Begin with an arginine. It sits in the middle of a strand on the target's surface, its long side chain carrying a positive charge, with tyrosines and a glutamate close by in the sequence. Any binder that lies along this strand has to deal with it.

The target is a transposase IS200-like domain-containing protein from Bacteria, one of a family whose members help mobile DNA move. Everything I say about structure and binding comes from computed models and interface scores; none of it has been measured in an experiment.

Target sequence: MKYDPAKHHRQSIRLKGYDYTSSGAYFITLCTHQRQCLFGEIVAGEMQLNLYGAIVAEEWQRTPEIRPNFAIDDWIVMPNHFHGIVIIDHSDRFDQNDRSLPAERTHSSAPLPNSLHRRPQSLSSFVAGFKSITTKRINTIRNAAGTPVWQRNYYERIIRDRDSAAKIRQYIQKNPSVWAQDQLHPNNP

Starting binder, 63 residues: QIILELVMQMEDKDGKEKYVYVEVTKDENGKKMTITINSDNVDEEDKQQAKKVAENQVKLFLQ

Folding the sequences together gives this model.
């Protein structure tokens, strides 16, 4: 499989007009097992994907095909971790029978944040599937069935406003250039 | 005033997935930050890991 560095170290989908207060936006961080740099290396401040990193990038970009109510925003494959922003459309078809509710169900105060306890179950299953398929594909190439690719833990941050989203996008865009100072860098405790 | 919300997928002692909910709040004056773990059955090692991740997220995005 050929790789193209310009295509595989990050991809951005701009979400014009998206209302981060009325839907679920999540900043996801996945780290490799033991922080091993499996996906490539940083050269002159830019991420250079290897074949395994290309697989991670490819599978992430399939997100809209797998989950039509998911949209991907900025993302990056780093040597030992992955960052991505996922937007989940909360127009759950199970809520369609309540069409009498106004668009302002939360009234004029408007900012009823989704609590941590309202995290959508579909995000968990999506992340699990992404980890599973990337692990399977990478392990087939390296002939190491059953060997972990990802750390079992992952993190997600709820994005509640446009200012936070902008700061996170900026962080993703700059991540390769400040790799040596990254907390996930293998030389940092 | 909640300034950051995290969900961390962790593993319980049986190897099963669990989700640890973490909130970072500031007081009314914006001077003191408090990290609260809103999940039961989180051992001290996992609490320290959750706090470390939350502190780093604040450093990266909220300073």
């Amino acid at each position: 499989m050929k790789y193209d560095p310009a295509k595989h170290h990050r991809q951005s989908i701009r979400l014009k007009g998206y209302d981060y207060t009325s839907s679920g936006a999540y900043f996801i961080t996945l780290c490799t097992h033991q922080r091993q740099c499996l996906f490539g290396e940083i050269v002159a401040g830019e991420m250079q994907l290897n074949l395994y990193g290309a697989i991670v990038a490819e599978e992430w970009q399939r997100t809209p095909e797998i989950r039509p109510n998911f949209a991907i925003d900025d993302w990056i494959v780093m040597p030992n971790h992955f960052h991505g922003i996922v937007i989940i459309d909360h127009s759950d078809r199970f809520d369609q029978n309540d069409r009498s509710l106004p668009a302002e169900r939360t009234h004029s105060s408007a900012p009823l944040p989704n609590s941590l306890h309202r995290r959508p179950q579909s995000l968990s299953s999506f992340v699990a599937g992404f980890k599973s398929i990337t692990t399977k594909r990478i392990n087939t190439i390296r002939n190491a069935a059953g060997t972990p690719v990802w750390q079992r833990n992952y993190y997600e941050r709820i994005i509640r406003d446009r200012d936070s989203a902008a700061k996170i996008r900026q962080y993703i865009q700059k991540n390769p250039s400040v790799w040596a100072q990254d907390q996930l860098h293998p030389n940092n405790p | 005033q909640i300034i950051l919300e995290l969900v961390m997928q962790m593993e319980d002692k049986d190897g099963k997935e669990k989700y640890v909910y973490v909130e970072v709040t500031k007081d009314e004056n914006g001077k003191k930050m408090t990290i609260t773990i809103n999940s039961d059955n989180v051992d001290e090692e996992d609490k320290q890991q959750a706090k470390k991740v939350a502190e780093n997220q604040v450093k990266l995005f909220l300073q």

Our arginine is Arg157 of the target. The binder's first strand runs alongside it, pairing backbone to backbone with target residues Tyr154, Glu156 and Ile158. Binder Leu4 and Leu6 rest against Arg157, while Glu5 and Glu11 form salt bridges with Arg160 and Arg152. The binder's helix covers a second patch, where Phe61 meets Phe27, Lys167, Ile168 and Tyr171. The binder's second strand reaches toward Leu116, Arg119 and Ser124. Each step below starts from the best design so far.

## Step 1: Leu6 to Ile

The first replacement is on the binder's first strand, next to Arg157. It is predicted to bind about as well as the start, so the start remains the best design so far. Leu6 lies against target Arg157; Ile6 leans on Tyr155 instead. One greasy side chain takes over from another of the same size, which probably explains the small effect. A hydrogen bond from binder Asn56 to Gln183 also drops out, without visible cost.

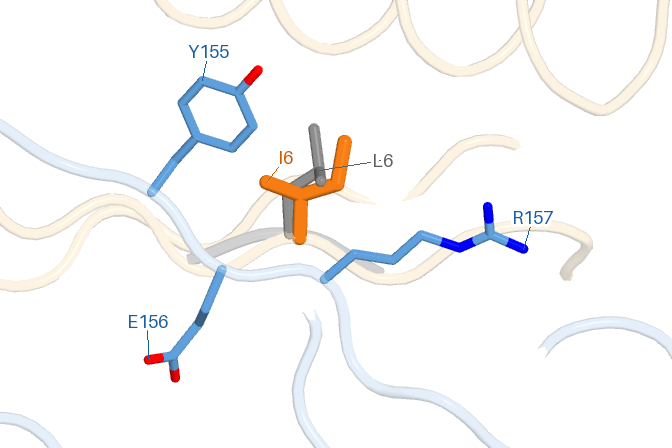
Leu6 (gray) replaced by Ile (orange) on the binder, near target residues Tyr155, Glu156 and Arg157 (blue). Throughout, dashed lines are the polar contacts of just the one model drawn; the text goes by what most predictions agree on, which may be fewer bonds.

## Step 2: Val7 to Ile, with Leu62 to Asp

Two replacements come together here, one on the first strand and one in the loop after the helix. The pair is a far better predicted binder, and it becomes the best design so far. Ile7 keeps Val7's backbone pairing with Glu156 and its packing on Arg119 and Glu156, and adds contact with Ile158. At the other site, Leu62 hardly meets Arg157, whereas Asp62 forms a salt bridge with it. Opposite charges plausibly help, but the two changes are not separated, so neither can claim the gain.

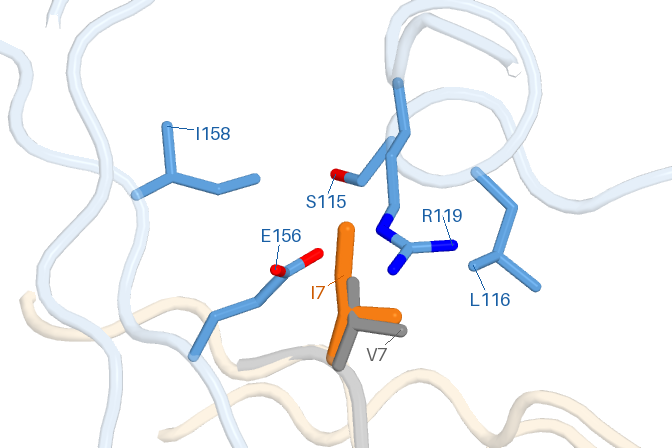
Val7 replaced by Ile on the binder, near target residues Ser115, Leu116, Arg119, Glu156 and Ile158.

## Step 3: Glu5 to Tyr, with Gln57 to Trp

Again two replacements, one on the first strand and one on the helix. This pair is predicted to bind far worse, and the best design so far does not change. Glu5 had a salt bridge with Arg160, along with packing on Ile158 and backbone pairing to it; Gln57 made only light contact with Phe27, Tyr155 and Arg157. The model gives no trustworthy placement for the variant, so its new contacts cannot be read. Tyrosine cannot supply glutamate's negative charge opposite Arg160, which may be part of the problem, but the pair leaves the blame undivided.

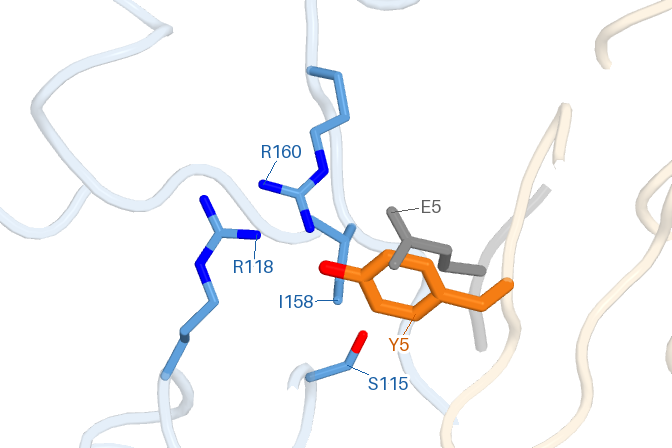
Glu5 replaced by Tyr, with the variant laid onto the earlier design's pose, near target residues Ser115, Arg118, Ile158 and Arg160.

## Step 4: Gln57 to Tyr

Now position 57 on the helix changes alone. Tyr57 makes a better predicted binder and is carried forward. Where Gln57 only grazed the target, Tyr57 packs on Phe27 and Arg157 and hydrogen-bonds to Thr29. A likely reason is that a large aromatic ring offers more surface to this patch than glutamine does. The binder also shifts in its modelled pose, and several contacts elsewhere come and go, so the ring may not be the whole story.

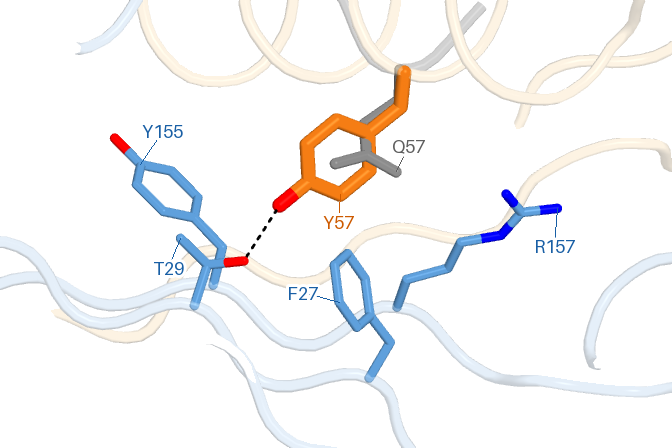
Gln57 replaced by Tyr on the binder's helix, near target residues Phe27, Thr29, Tyr155 and Arg157.

## Step 5: Gln9 to His

This replacement is in the middle of the first strand. The histidine variant is predicted to bind better, and it too is carried forward. Gln9 pairs with Tyr154 through its backbone and packs on Tyr154 and Arg119. His9 keeps the pairing and the packing on Tyr154, gives up Arg119, and gains hydrogen bonds to Tyr154 and Glu156. Its ring is both flat and polar, which seems to suit a tyrosine beside an acid.

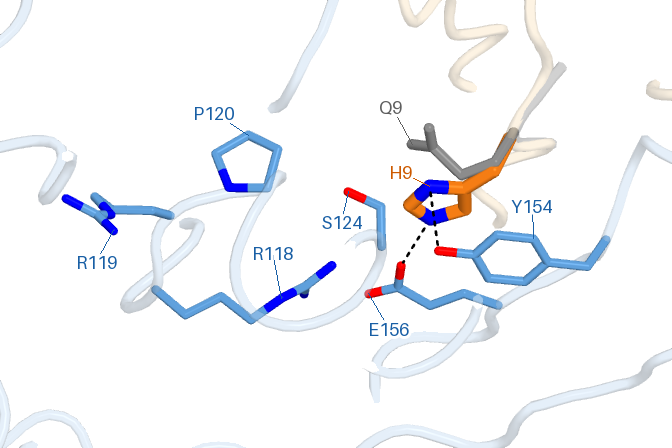
Gln9 replaced by His on the binder, near target residues Arg118, Arg119, Pro120, Ser124, Tyr154 and Glu156.

## Step 6: Met10 to Asn, with Asp43 to Ser

One replacement sits on the first strand, the other in a loop. Together they leave predicted binding about level, and the best design so far stays in place. Both Met10 and Asn10 pack on target Asn153, while position 43 has no steady contact with the target in either form. With the one real contact preserved, little change is unsurprising.

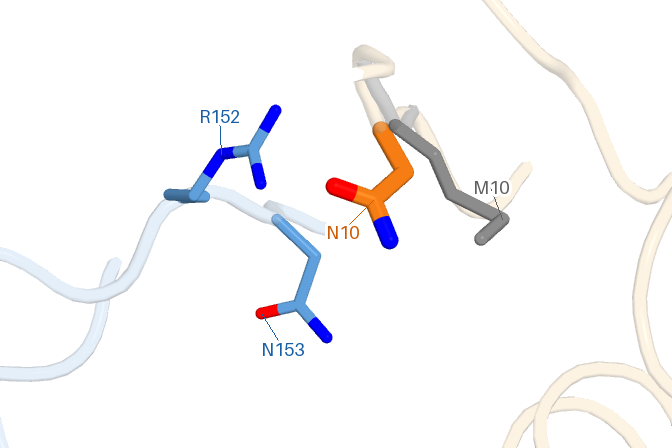
Met10 replaced by Asn on the binder, near target residues Arg152 and Asn153.

## Step 7: Glu11 to Lys

Here a negative side chain at the end of the first strand becomes a positive one. No real difference in predicted binding follows, and the glutamate version is kept. One might expect trouble, with lysine facing Arg152. But in the current model, position 11 meets Arg152 through a hydrogen bond from the binder's own backbone, and that bond survives. The side chain's charge apparently counts for little.

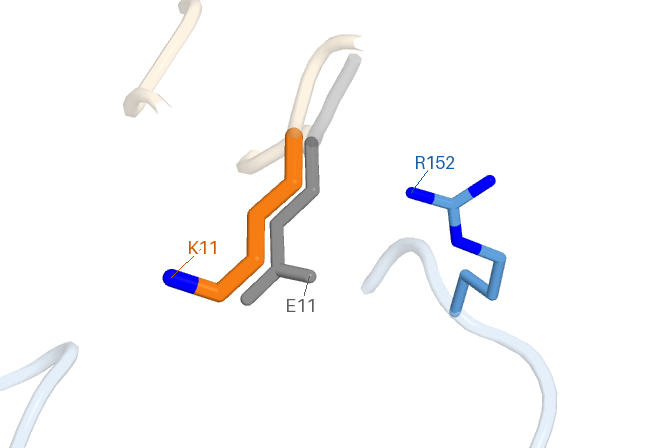
Glu11 replaced by Lys on the binder, near target residue Arg152.

## Step 8: Gln49 to Glu

This one is near the start of the helix. The variant scores about the same as its parent, which is retained. Gln49 hydrogen-bonds to Tyr155, and so does Glu49. The two side chains are nearly the same size and both polar, so either can apparently do the job. A salt bridge between binder Glu11 and Arg152 also appears, with no clear benefit.

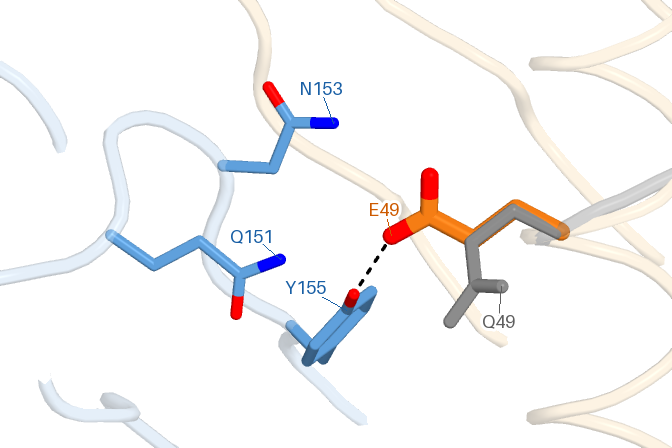
Gln49 replaced by Glu on the binder's helix, near target residues Gln151, Asn153 and Tyr155.

## Step 9: Leu60 to Glu

Further along the helix, a greasy residue gives way to a charged one. Predicted binding is essentially unchanged, and the leucine stays. Leu60 packs on Tyr171, and Glu60 still does. The carbon chain of glutamate may provide enough contact to stand in for leucine here.

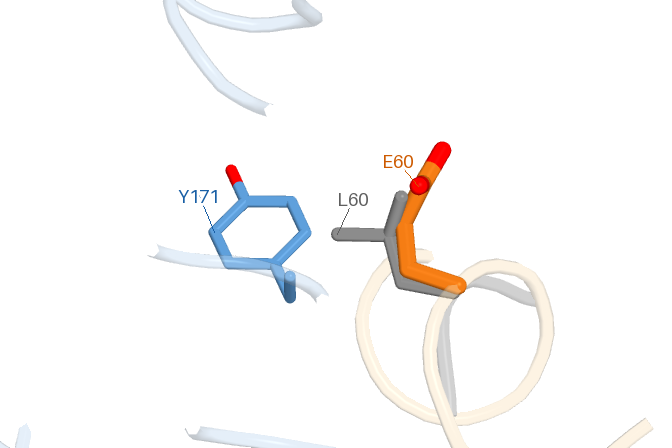
Leu60 replaced by Glu on the binder's helix, near target residue Tyr171.

## Step 10: Tyr57 to Trp

We return to position 57 to swap one aromatic for another. Tryptophan is predicted to bind about as well as tyrosine, so Tyr57 stays. The hydrogen bond to Thr29 goes, but Trp57 still packs on Phe27 and Arg157 and adds Tyr155 and Glu156. Broad aromatic contact seems able to make up for the lost bond. It also makes tryptophan a less likely culprit in step 3, though the rest of the binder was different then.

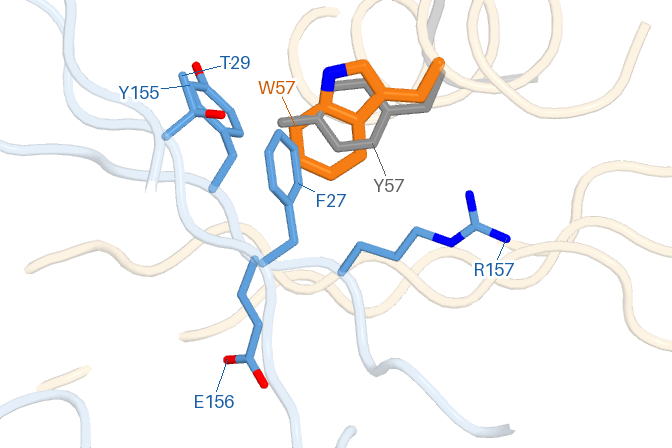
Tyr57 replaced by Trp on the binder's helix, near target residues Phe27, Thr29, Tyr155, Glu156 and Arg157.

## Step 11: Asp62 to Trp

This replacement tests the loop position after the helix on its own. The tryptophan variant is a far poorer predicted binder, and Asp62 is kept. The salt bridge with Arg157 disappears, and Trp62 makes only slight contact with that arginine. The pose also moves, and Ile7 loses Leu112 and Ile158. Losing a negative charge opposite a positive one is a plausible cause, with the shift adding to the damage.

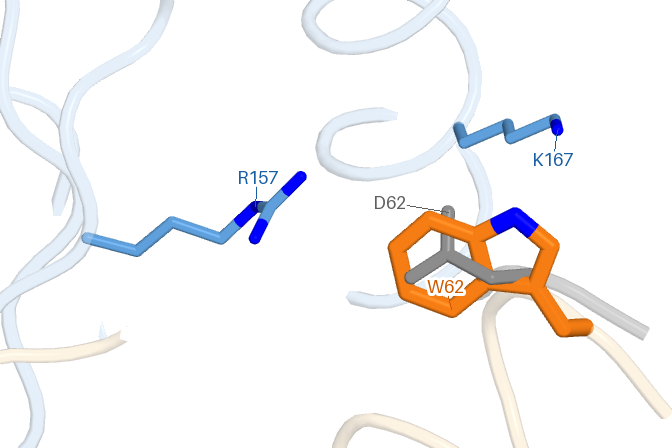
Asp62 replaced by Trp on the binder, near target residues Arg157 and Lys167.

## Step 12: Glu11 to Pro, with Lys13 to Arg

Position 11 changes again, this time with a partner in the neighboring loop. The pair is neither better nor worse to any meaningful degree, and the best design so far holds. Pro11 keeps the backbone hydrogen bond to Arg152 and also packs on it. Position 13 has no steady target contact before or after. As with lysine in step 7, the backbone contact at position 11 outlasts the change of side chain.

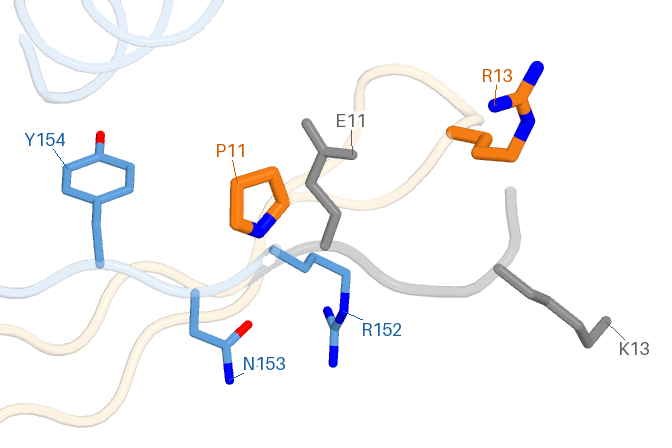
Glu11 replaced by Pro and Lys13 by Arg on the binder, near target residues Arg152, Asn153 and Tyr154.

## Step 13: His9 to Leu

Back to the middle of the first strand, with a greasy residue in place of the histidine. Leu9 is predicted to bind worse, and His9 stays. The backbone pairing with Tyr154 remains, and Leu9 even packs on Arg119, Tyr154 and Glu156. What it cannot do is hydrogen-bond through its side chain, so the bonds to Tyr154 and Glu156 are lost. Polarity appears to matter here, beyond simply filling the space.

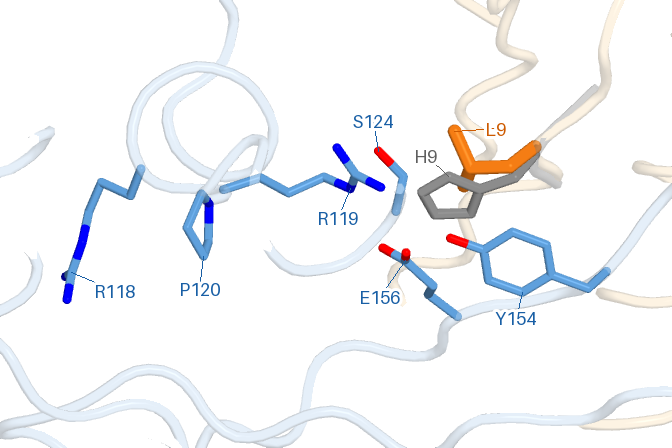
His9 replaced by Leu on the binder, near target residues Arg118, Arg119, Pro120, Ser124, Tyr154 and Glu156.

## Step 14: His9 to Gln, with Asn56 to Ser

Position 9 goes back to its original glutamine, while a helix residue changes too. The result is a far poorer predicted binder, and neither replacement is kept. Gln9 loses the side-chain hydrogen bonds to Tyr154 and Glu156, in keeping with step 5. Ser56 trades packing on Gln183 for hydrogen bonds to Tyr171 and Asp182 and packing on Leu184. Meanwhile the pose shifts, and Glu5 loses its backbone pairing with Ile158. How much of the loss belongs to Ser56 is unknown.

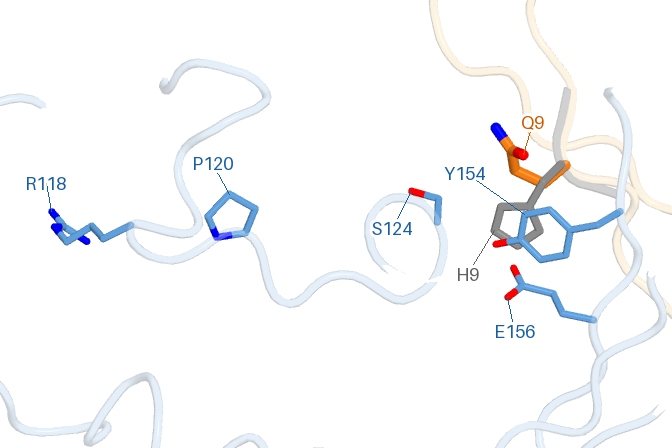
His9 replaced by Gln on the binder, near target residues Arg118, Pro120, Ser124, Tyr154 and Glu156.

## Step 15: Ser39 to Lys

This replacement is in a loop at the margin of the interface. It is predicted to bind worse, so the serine remains. Ser39 hardly meets Pro111, and Lys39 has no steady contact at all. The model does show a shifted pose in which Glu5 no longer pairs with Ile158, but the contacts do not explain why a change out here would cause that.

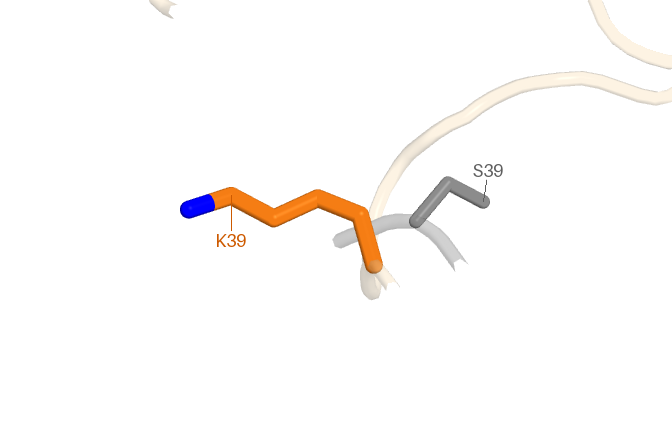
Ser39 replaced by Lys, with the old binder laid onto the new pose; no target residue is close enough to be drawn.

## Step 16: Ile3 to Leu, with Tyr21 to Asp

One replacement is on the first strand, the other on the second. Together they are predicted to bind far worse, and both are dropped. Leu3 keeps the backbone hydrogen bond to Arg157 that Ile3 made. Tyr21 packs on Pro113, while Asp21 has no steady contact. A small charged side chain is a poor substitute for an aromatic ring against proline, which makes position 21 the likelier source of the loss, though the pair is never split.

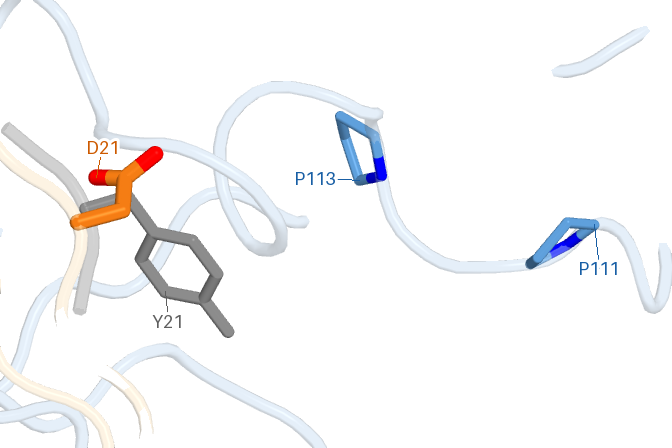
Tyr21 replaced by Asp on the binder, near target residues Pro111 and Pro113.

## Step 17: Asn38 to His

On the third strand, asparagine becomes histidine. Predicted binding comes out roughly equal, and Asn38 is kept. Asn38 packs on Pro111, a contact that nearly vanishes with His38. The prediction evidently does not lean heavily on it.

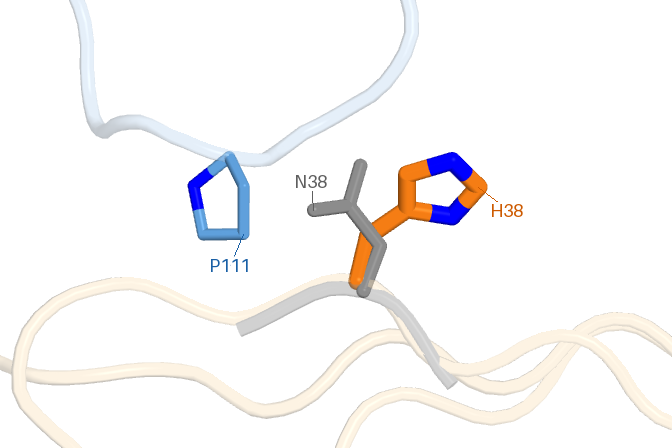
Asn38 replaced by His on the binder, near target residue Pro111.

## Step 18: Glu17 to Thr

The last replacement is on the second strand. Thr17 makes a poorer predicted binder, and Glu17 stays. Glu17 hydrogen-bonds to Ser124, whereas the shorter threonine finds no steady contact. That lost reach is a reasonable explanation, although Ile7 and Tyr19 also let go of Leu112.

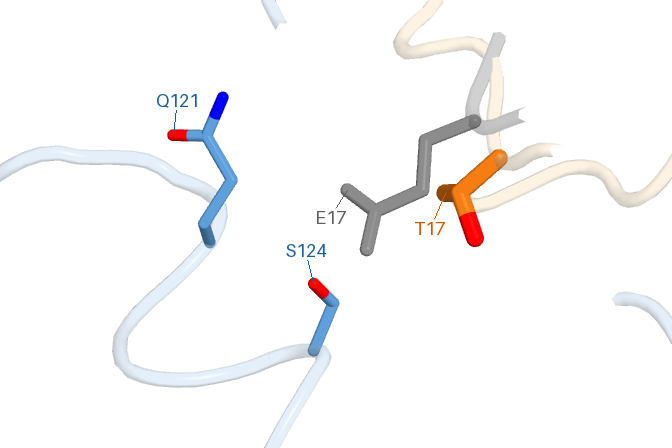
Glu17 replaced by Thr on the binder, near target residues Gln121 and Ser124.

## Where the design ends up

The best design overall is the one from step 5. It carries four replacements, Val7 to Ile, Gln9 to His, Gln57 to Tyr and Leu62 to Asp, and is predicted to bind far better than the start.

Final binder: QIILELIMHMEDKDGKEKYVYVEVTKDENGKKMTITINSDNVDEEDKQQAKKVAENYVKLFDQ

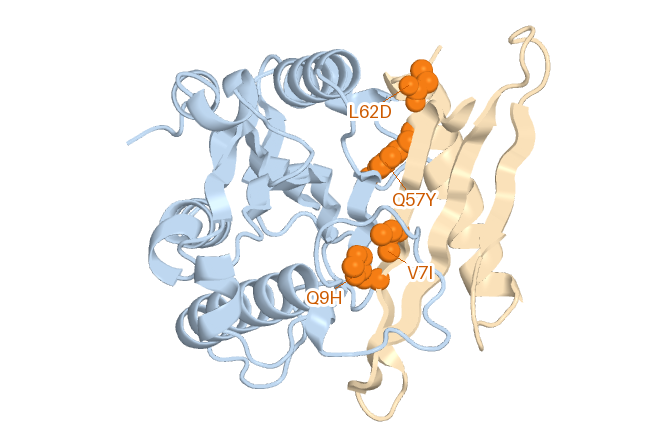
The whole final complex, target in pale blue and binder in pale orange, with the side chains that differ from the start shown as orange spheres.

## What this target wants from a binder

The predictions favor a first strand that pairs with target residues 154 to 158, and a helix that covers Phe27, Arg157 and Tyr171.

On that strand, position 9 wants a side chain that is aromatic and polar: histidine beats glutamine and leucine in single replacements. Position 7 suits a greasy residue, with isoleucine favored only as part of a pair. Glutamate at position 5 is worth keeping opposite Arg160, though its one replacement also came with a partner.

On the helix, position 57 wants a large aromatic, tyrosine or tryptophan. Just beyond it, position 62 favors aspartate facing Arg157. Tryptophan there is clearly poorer, while the advantage over leucine rests on a paired change.

On the second strand, glutamate at 17 is favored over threonine for reaching Ser124, and tyrosine at 21 looks valuable against Pro113, again with the doubt of a pair.

Positions 6, 10, 11, 38, 49 and 60 tolerate the changes tried, so they offer room for other needs. The things to avoid are removing the charge that faces Arg157, putting a purely greasy residue at position 9, and placing lysine at position 39, even though the contacts do not say why.